# An antibody against a bacterial FERM domain-containing protein

The starting design is an antibody Fv with no reliably modelled position on its target, a bacterial FERM domain-containing protein. All structures and binding changes here are computed predictions, not observations.

Target: MTRTESLRVQRYLREKFGNEEFLVKERRPSDGTAEVLLGDEFMGVVYRDEDEGEISFAFHMTILDMDLPEMS

Starting design: VH: EVQLVQSGAEVKKPGSSVKVSCKASGGSFSNSVTSWVRQAPGQGLEWMGAIRPSRGTTNYAQKFQGRVTITADESTSTAYMELSSLRSEDTAVYYCARYYFIKYPSSYWGQGTLVTVSS VL: NFMLTQPHSVSESPGKTVTISCTRSSGSILDGVVQWYQQRPGSAPTTVIYEDEMRPSGVPDRFSGSIDSSSNSASLTISGLKTEDEADYYCQSADYNYTDSVFGGGTKLTVL

H: and L: mark the antibody's heavy and light chains, each numbered sequentially. Unprefixed residues belong to the target. Each candidate is built from, and compared with, the best so far, called the working design.

## The antibody's binding loops

Does changing H:arginine 52 to isoleucine and L:asparagine 97 to serine make association less stable? Yes, predicted association becomes less stable. Neither design docks convincingly, so contacts cannot explain these CDR-H2 and CDR-L3 mutations.

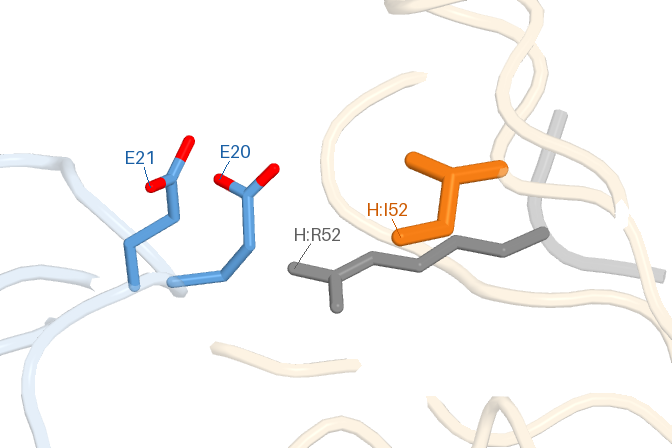
H:arginine 52 to isoleucine beside Glu20 and Glu21, with the old side chain gray, the new orange and target residues blue. These views use one predicted model apiece and draw its polar contacts as dashes; the text counts only contacts that most of the models share.

In what direction, if any, do H:isoleucine 102 to threonine and L:serine 28 to asparagine move binding? Downward, by prediction. With these CDR-H3 and CDR-L1 mutations the placement remains uncertain, as does the cause. The start remains the working design.

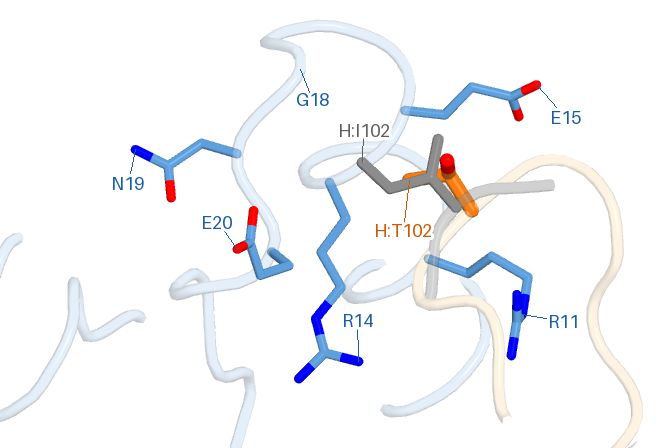
H:isoleucine 102 to threonine, with Arg14, Glu15, Gly18 and Asn19.

Do H:tyrosine 99 to asparagine and L:tyrosine 96 to glutamate give a stronger binder or a weaker one? A stronger predicted binder, which becomes the working design. A credible pose emerges: L:Glu96 in CDR-L3 forms a salt bridge with Arg3 and rests against Leu23, while H:Asn99 in CDR-H3 makes no lasting contact. Charge pairing plausibly helps, though neither mutation is tested alone.

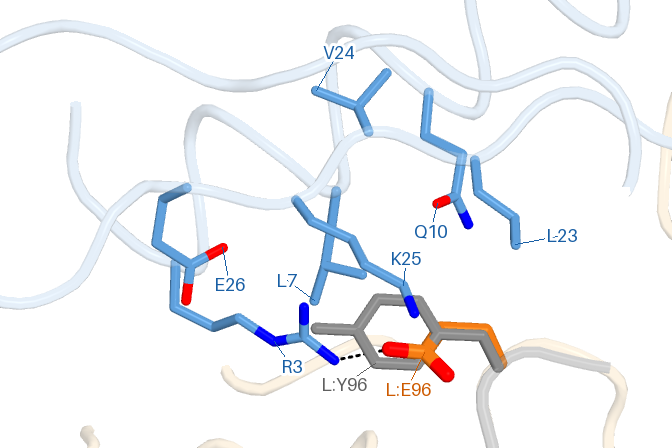
L:tyrosine 96 to glutamate, with Arg3, Leu23 and Lys25.

## The target's helix and acidic loop

Is affinity lost or gained with H:serine 30 to asparagine and H:serine 54 to histidine? Predicted affinity is lost. H:Asn30 in CDR-H1 grazes Glu20, where serine has no steady contact. In CDR-H2, H:His54 leans on Glu20 but lacks serine's hydrogen bond to it. A small hydroxyl may suit that carboxylate better, even though L:Asn97 gains a hydrogen bond to Arg14.

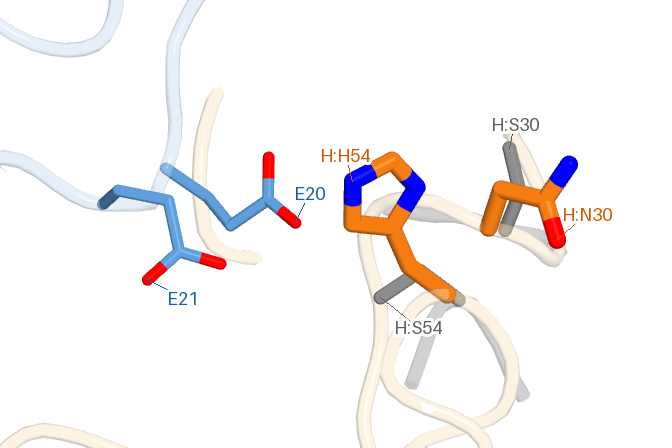
H:serine 54 to histidine and H:serine 30 to asparagine, with Glu20 and Glu21.

Is the candidate with L:glycine 32 to tyrosine and L:glutamate 51 to tryptophan a tighter or a looser binder? Far looser in the model, with no dependable pose. In the working design, L:Gly32 in CDR-L1 brushes Arg3, and L:Glu51 in CDR-L2 forms a salt bridge with Arg11. The mutations remove that negative charge, and their large rings may crowd the helix.

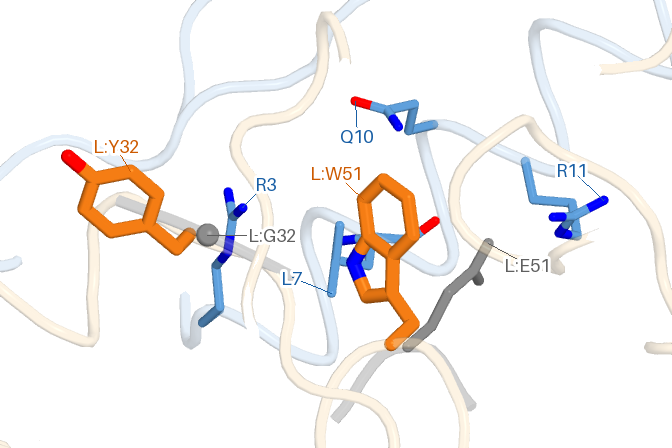
L:glutamate 51 to tryptophan and L:glycine 32 to tyrosine, laid onto the earlier pose, with Arg3, Leu7 and Arg11.

With H:lysine 103 to proline and L:asparagine 97 to phenylalanine, does binding match, exceed or fall short of the working design's? It is predicted to fall short. Both positions go from glancing contact to packing, H:Pro103 against Glu15 and L:Phe97 against Glu20, Glu21 and Leu23. However, Glu20 loses its salt bridge with H:Arg52 and hydrogen bond with H:Ser54, and the backbone hydrogen bond between H:Tyr100 and Arg11 disappears. These losses probably outweigh the packing.

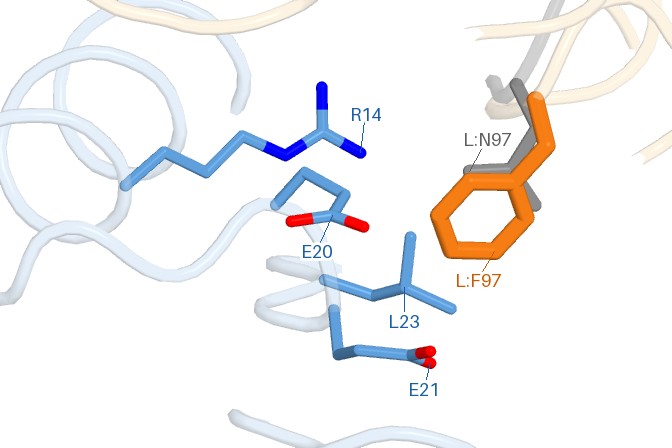
L:asparagine 97 to phenylalanine, with Glu20, Glu21 and Leu23.

Do H:asparagine 99 to tyrosine and L:asparagine 97 to phenylalanine destabilize the association? No, modelled association becomes more stable, and both are carried forward. The restored H:Tyr99 hydrogen-bonds to Arg11, which the shorter asparagine does not hold. L:Phe97 lies against Glu21 and Leu23, replacing faint contacts with Arg14 and Leu23. Either may help, and the result suggests that proline was the previous candidate's liability.

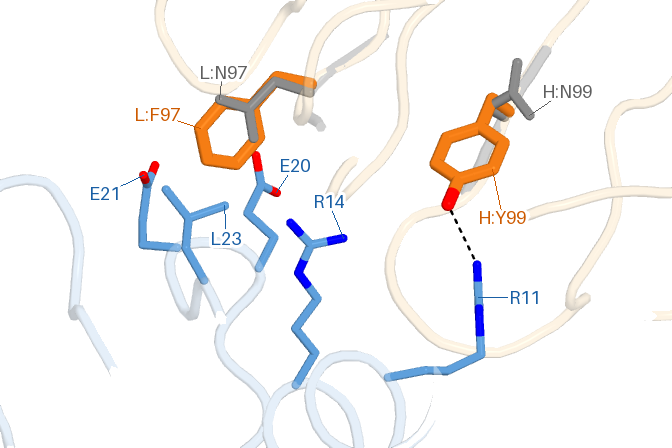
L:asparagine 97 to phenylalanine and H:asparagine 99 to tyrosine, with Arg11, Glu21 and Leu23.

Which way, if any, does binding move with H:asparagine 31 to serine and H:isoleucine 102 to threonine? Sharply downward, by prediction. The shorter H:Ser31 loses the hydrogen bond to Glu20. H:Thr102 still meets Arg14 and Glu15 but no longer covers Gly18 and Asn19. Both losses likely loosen the hold on the loop, despite a new backbone hydrogen bond between L:Glu96 and Arg14.

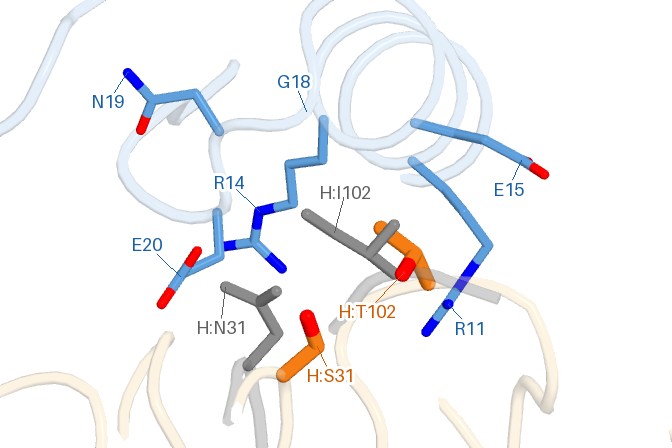
H:isoleucine 102 to threonine and H:asparagine 31 to serine, with Gly18, Asn19 and Glu20.

Which better describes the candidate with H:arginine 55 to tyrosine and H:isoleucine 102 to proline, stronger or weaker? A much weaker predicted binder, which cannot be placed reliably. Tyrosine cannot reproduce the salt bridge from H:Arg55 to Glu21, and proline may distort CDR-H3 where isoleucine covers the junction of helix and loop.

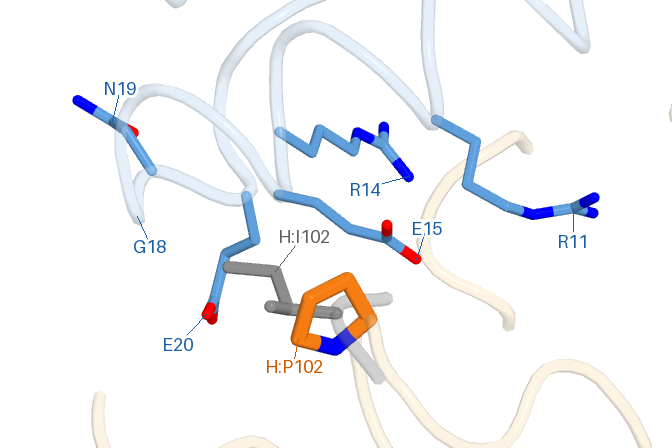
H:isoleucine 102 to proline, with Arg14, Glu15, Gly18 and Asn19.

Could you tell whether H:asparagine 31 to threonine and L:phenylalanine 97 to asparagine cost or add affinity? They cost predicted affinity. H:Thr31 touches Glu20 without the hydrogen bond, and L:Asn97 only skims Leu23, giving up the ring's packing there and against Glu21. Either loss could be responsible.

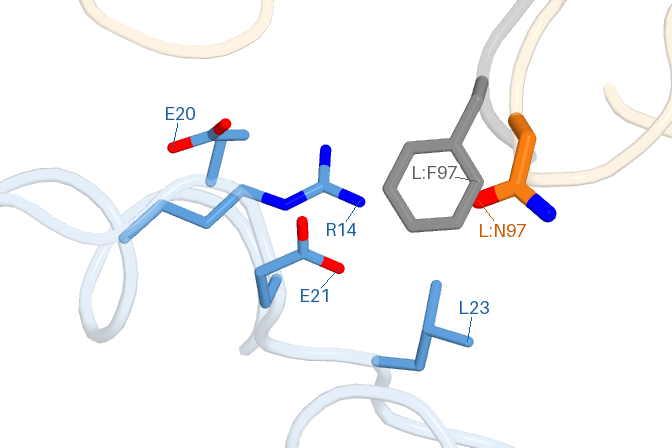
L:phenylalanine 97 to asparagine, with Glu21 and Leu23.

## The light chain near the helix's start

Do L:leucine 30 to glutamine and L:aspartate 31 to tryptophan tighten or loosen binding? Computed binding is looser. In CDR-L1, L:Gln30 keeps leucine's packing and backbone hydrogen bond with Arg3 but lets go of Arg28. L:Trp31 trades a salt bridge with Arg28 for marginal contact with both arginines. The weakened grip on Arg28 is the likely cost.

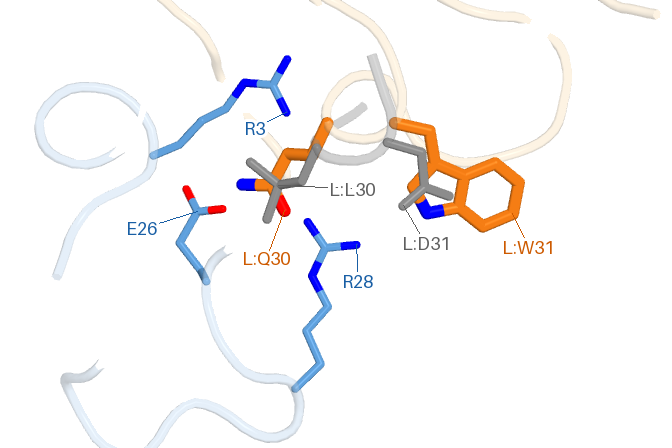
L:leucine 30 to glutamine and L:aspartate 31 to tryptophan, with Arg3 and Arg28.

Does the candidate with L:glutamate 51 to aspartate and L:phenylalanine 97 to asparagine retain, exceed or fall short of the working design's binding? It falls short in the prediction. L:Asp51 preserves the Arg11 salt bridge, so suspicion falls on the missing ring against Glu21 and Leu23. Yet L:Gly32 also loses a backbone hydrogen bond to Arg3, while H:Asn31 and L:Tyr50 gain packing, leaving the cause open.

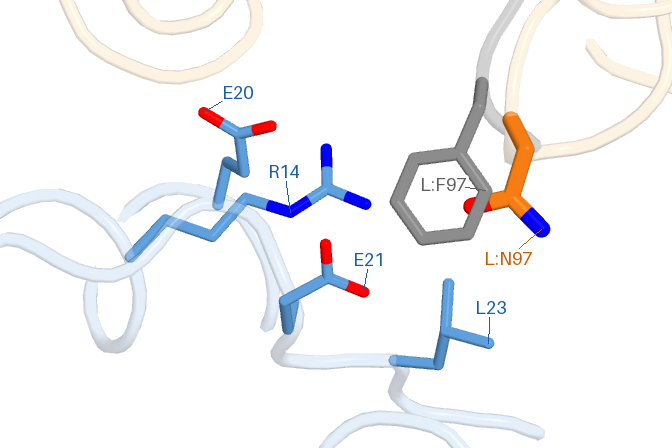
L:phenylalanine 97 to asparagine, with Arg14, Glu21 and Leu23.

Do H:proline 53 to leucine and L:glutamate 53 to threonine make association less stable? No, it is predicted to become more stable, and both join the working design. Local contacts do not explain this: neither residue at H:53 steadily meets the target, and L:Thr53 in CDR-L2 scarcely reaches Thr4, which glutamate packs against and hydrogen-bonds. A new backbone hydrogen bond between H:Ile102 and Arg11 suggests an indirect adjustment.

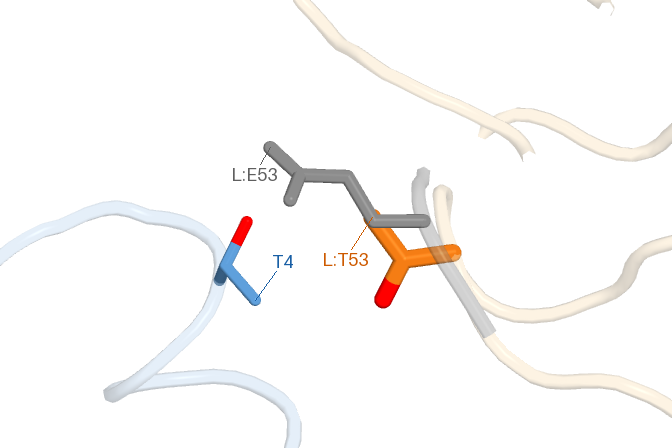
L:glutamate 53 to threonine, with Thr4.

## Around Arg11 and the target's strand

In what direction, if any, do H:phenylalanine 101 to isoleucine and L:serine 28 to asparagine shift binding? Downward, as computed. H:Ile101 keeps contact with Glu20 and adds Arg14, but loses the backbone hydrogen bond to Arg11. Either residue at L:28 merely grazes Arg28, so a shifted CDR-H3 backbone seems the likelier cause.

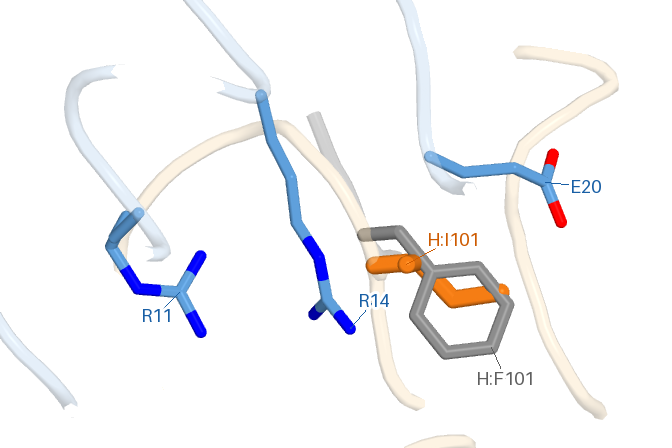
H:phenylalanine 101 to isoleucine, with Arg11, Arg14 and Glu20.

Do L:glutamate 51 to leucine and L:glutamate 96 to lysine make a stronger binder or a weaker one? A far weaker one by prediction, without a trustworthy pose. In the working design, L:Glu51 pairs with Arg11, and L:Glu96 now pairs with Lys25 while touching Leu23. Removing one negative charge and reversing the other probably clashes with this basic surface.

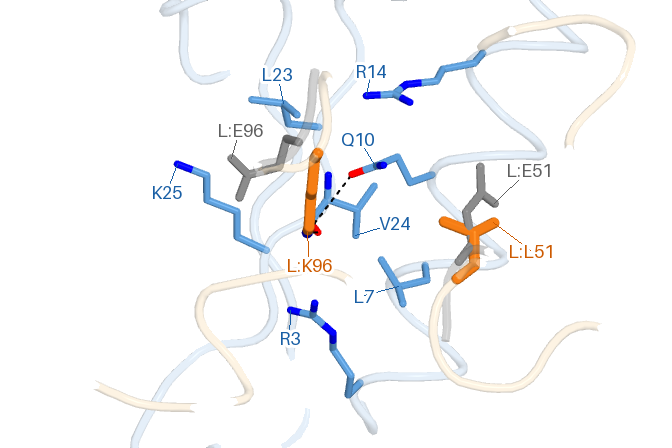
L:glutamate 96 to lysine and L:glutamate 51 to leucine, with Arg3, Leu23 and Lys25.

Does the candidate with H:tyrosine 100 to aspartate and L:tyrosine 50 to arginine lose or gain affinity? It is expected to lose affinity. H:Asp100 gives up the backbone hydrogen bond to Arg11. In the framework, L:Arg50 replaces a light touch on Arg11 with a nearby, presumably repulsive, positive charge. H:Ile102 also loses its hold on Arg11 and Glu15, and L:Gly32 its bond to Arg3, although L:Met54 gains packing against Leu7.

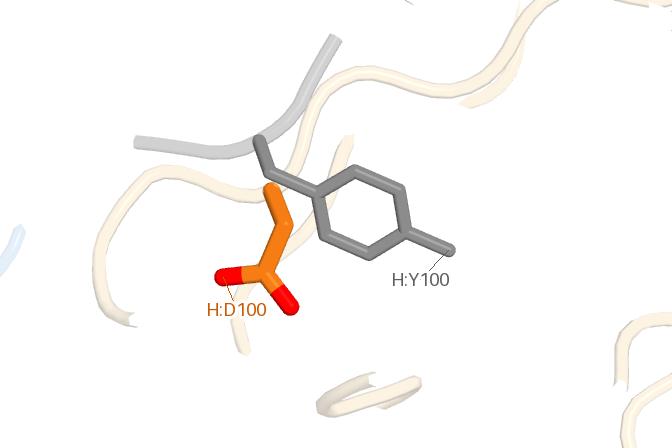
H:tyrosine 100 to aspartate, with no target residue near enough to draw.

## The whole interface

The best design carries H:proline 53 to leucine, L:glutamate 53 to threonine, L:tyrosine 96 to glutamate and L:asparagine 97 to phenylalanine. Its predicted binding is far better than the start's, and its interface is modelled with moderate confidence.

Final design: VH: EVQLVQSGAEVKKPGSSVKVSCKASGGSFSNSVTSWVRQAPGQGLEWMGAIRLSRGTTNYAQKFQGRVTITADESTSTAYMELSSLRSEDTAVYYCARYYFIKYPSSYWGQGTLVTVSS VL: NFMLTQPHSVSESPGKTVTISCTRSSGSILDGVVQWYQQRPGSAPTTVIYEDTMRPSGVPDRFSGSIDSSSNSASLTISGLKTEDEADYYCQSADEFYTDSVFGGGTKLTVL

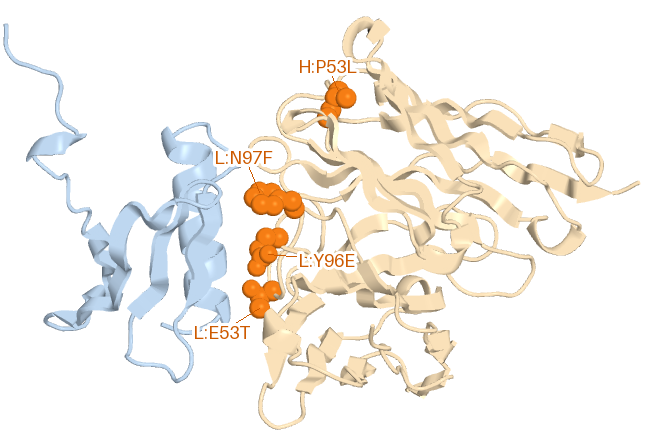
The final complex, with the target pale blue, the binder pale orange and side chains that differ from the start as orange spheres.

The predictions favor matching charges on two fronts. The acidic L:Asp31, L:Glu51 and L:Glu96 meet Arg28, Arg11 and Lys25, respectively. The basic H:Arg52 and H:Arg55 face the loop bearing Glu20 and Glu21, with H:Asn31 and H:Ser54 donating hydrogen bonds to Glu20.

They also favor a CDR-H3 that holds Arg11 through H:Tyr99 and backbone hydrogen bonds involving H:Tyr100, H:Phe101 and H:Ile102. Hydrophobic side chains complete the fit: H:Ile102 at the helix's end, L:Phe97 against Glu21 and Leu23, and L:Leu30 against Arg3 and Arg28.

Because the mutations come in pairs, single-position preferences remain inferences. With that caution, the predictions argue against proline at H:102 or H:103, bulky rings at L:31, L:32 or L:51, added positive charge near Arg11 or Lys25, and trading polar bonds for packing alone.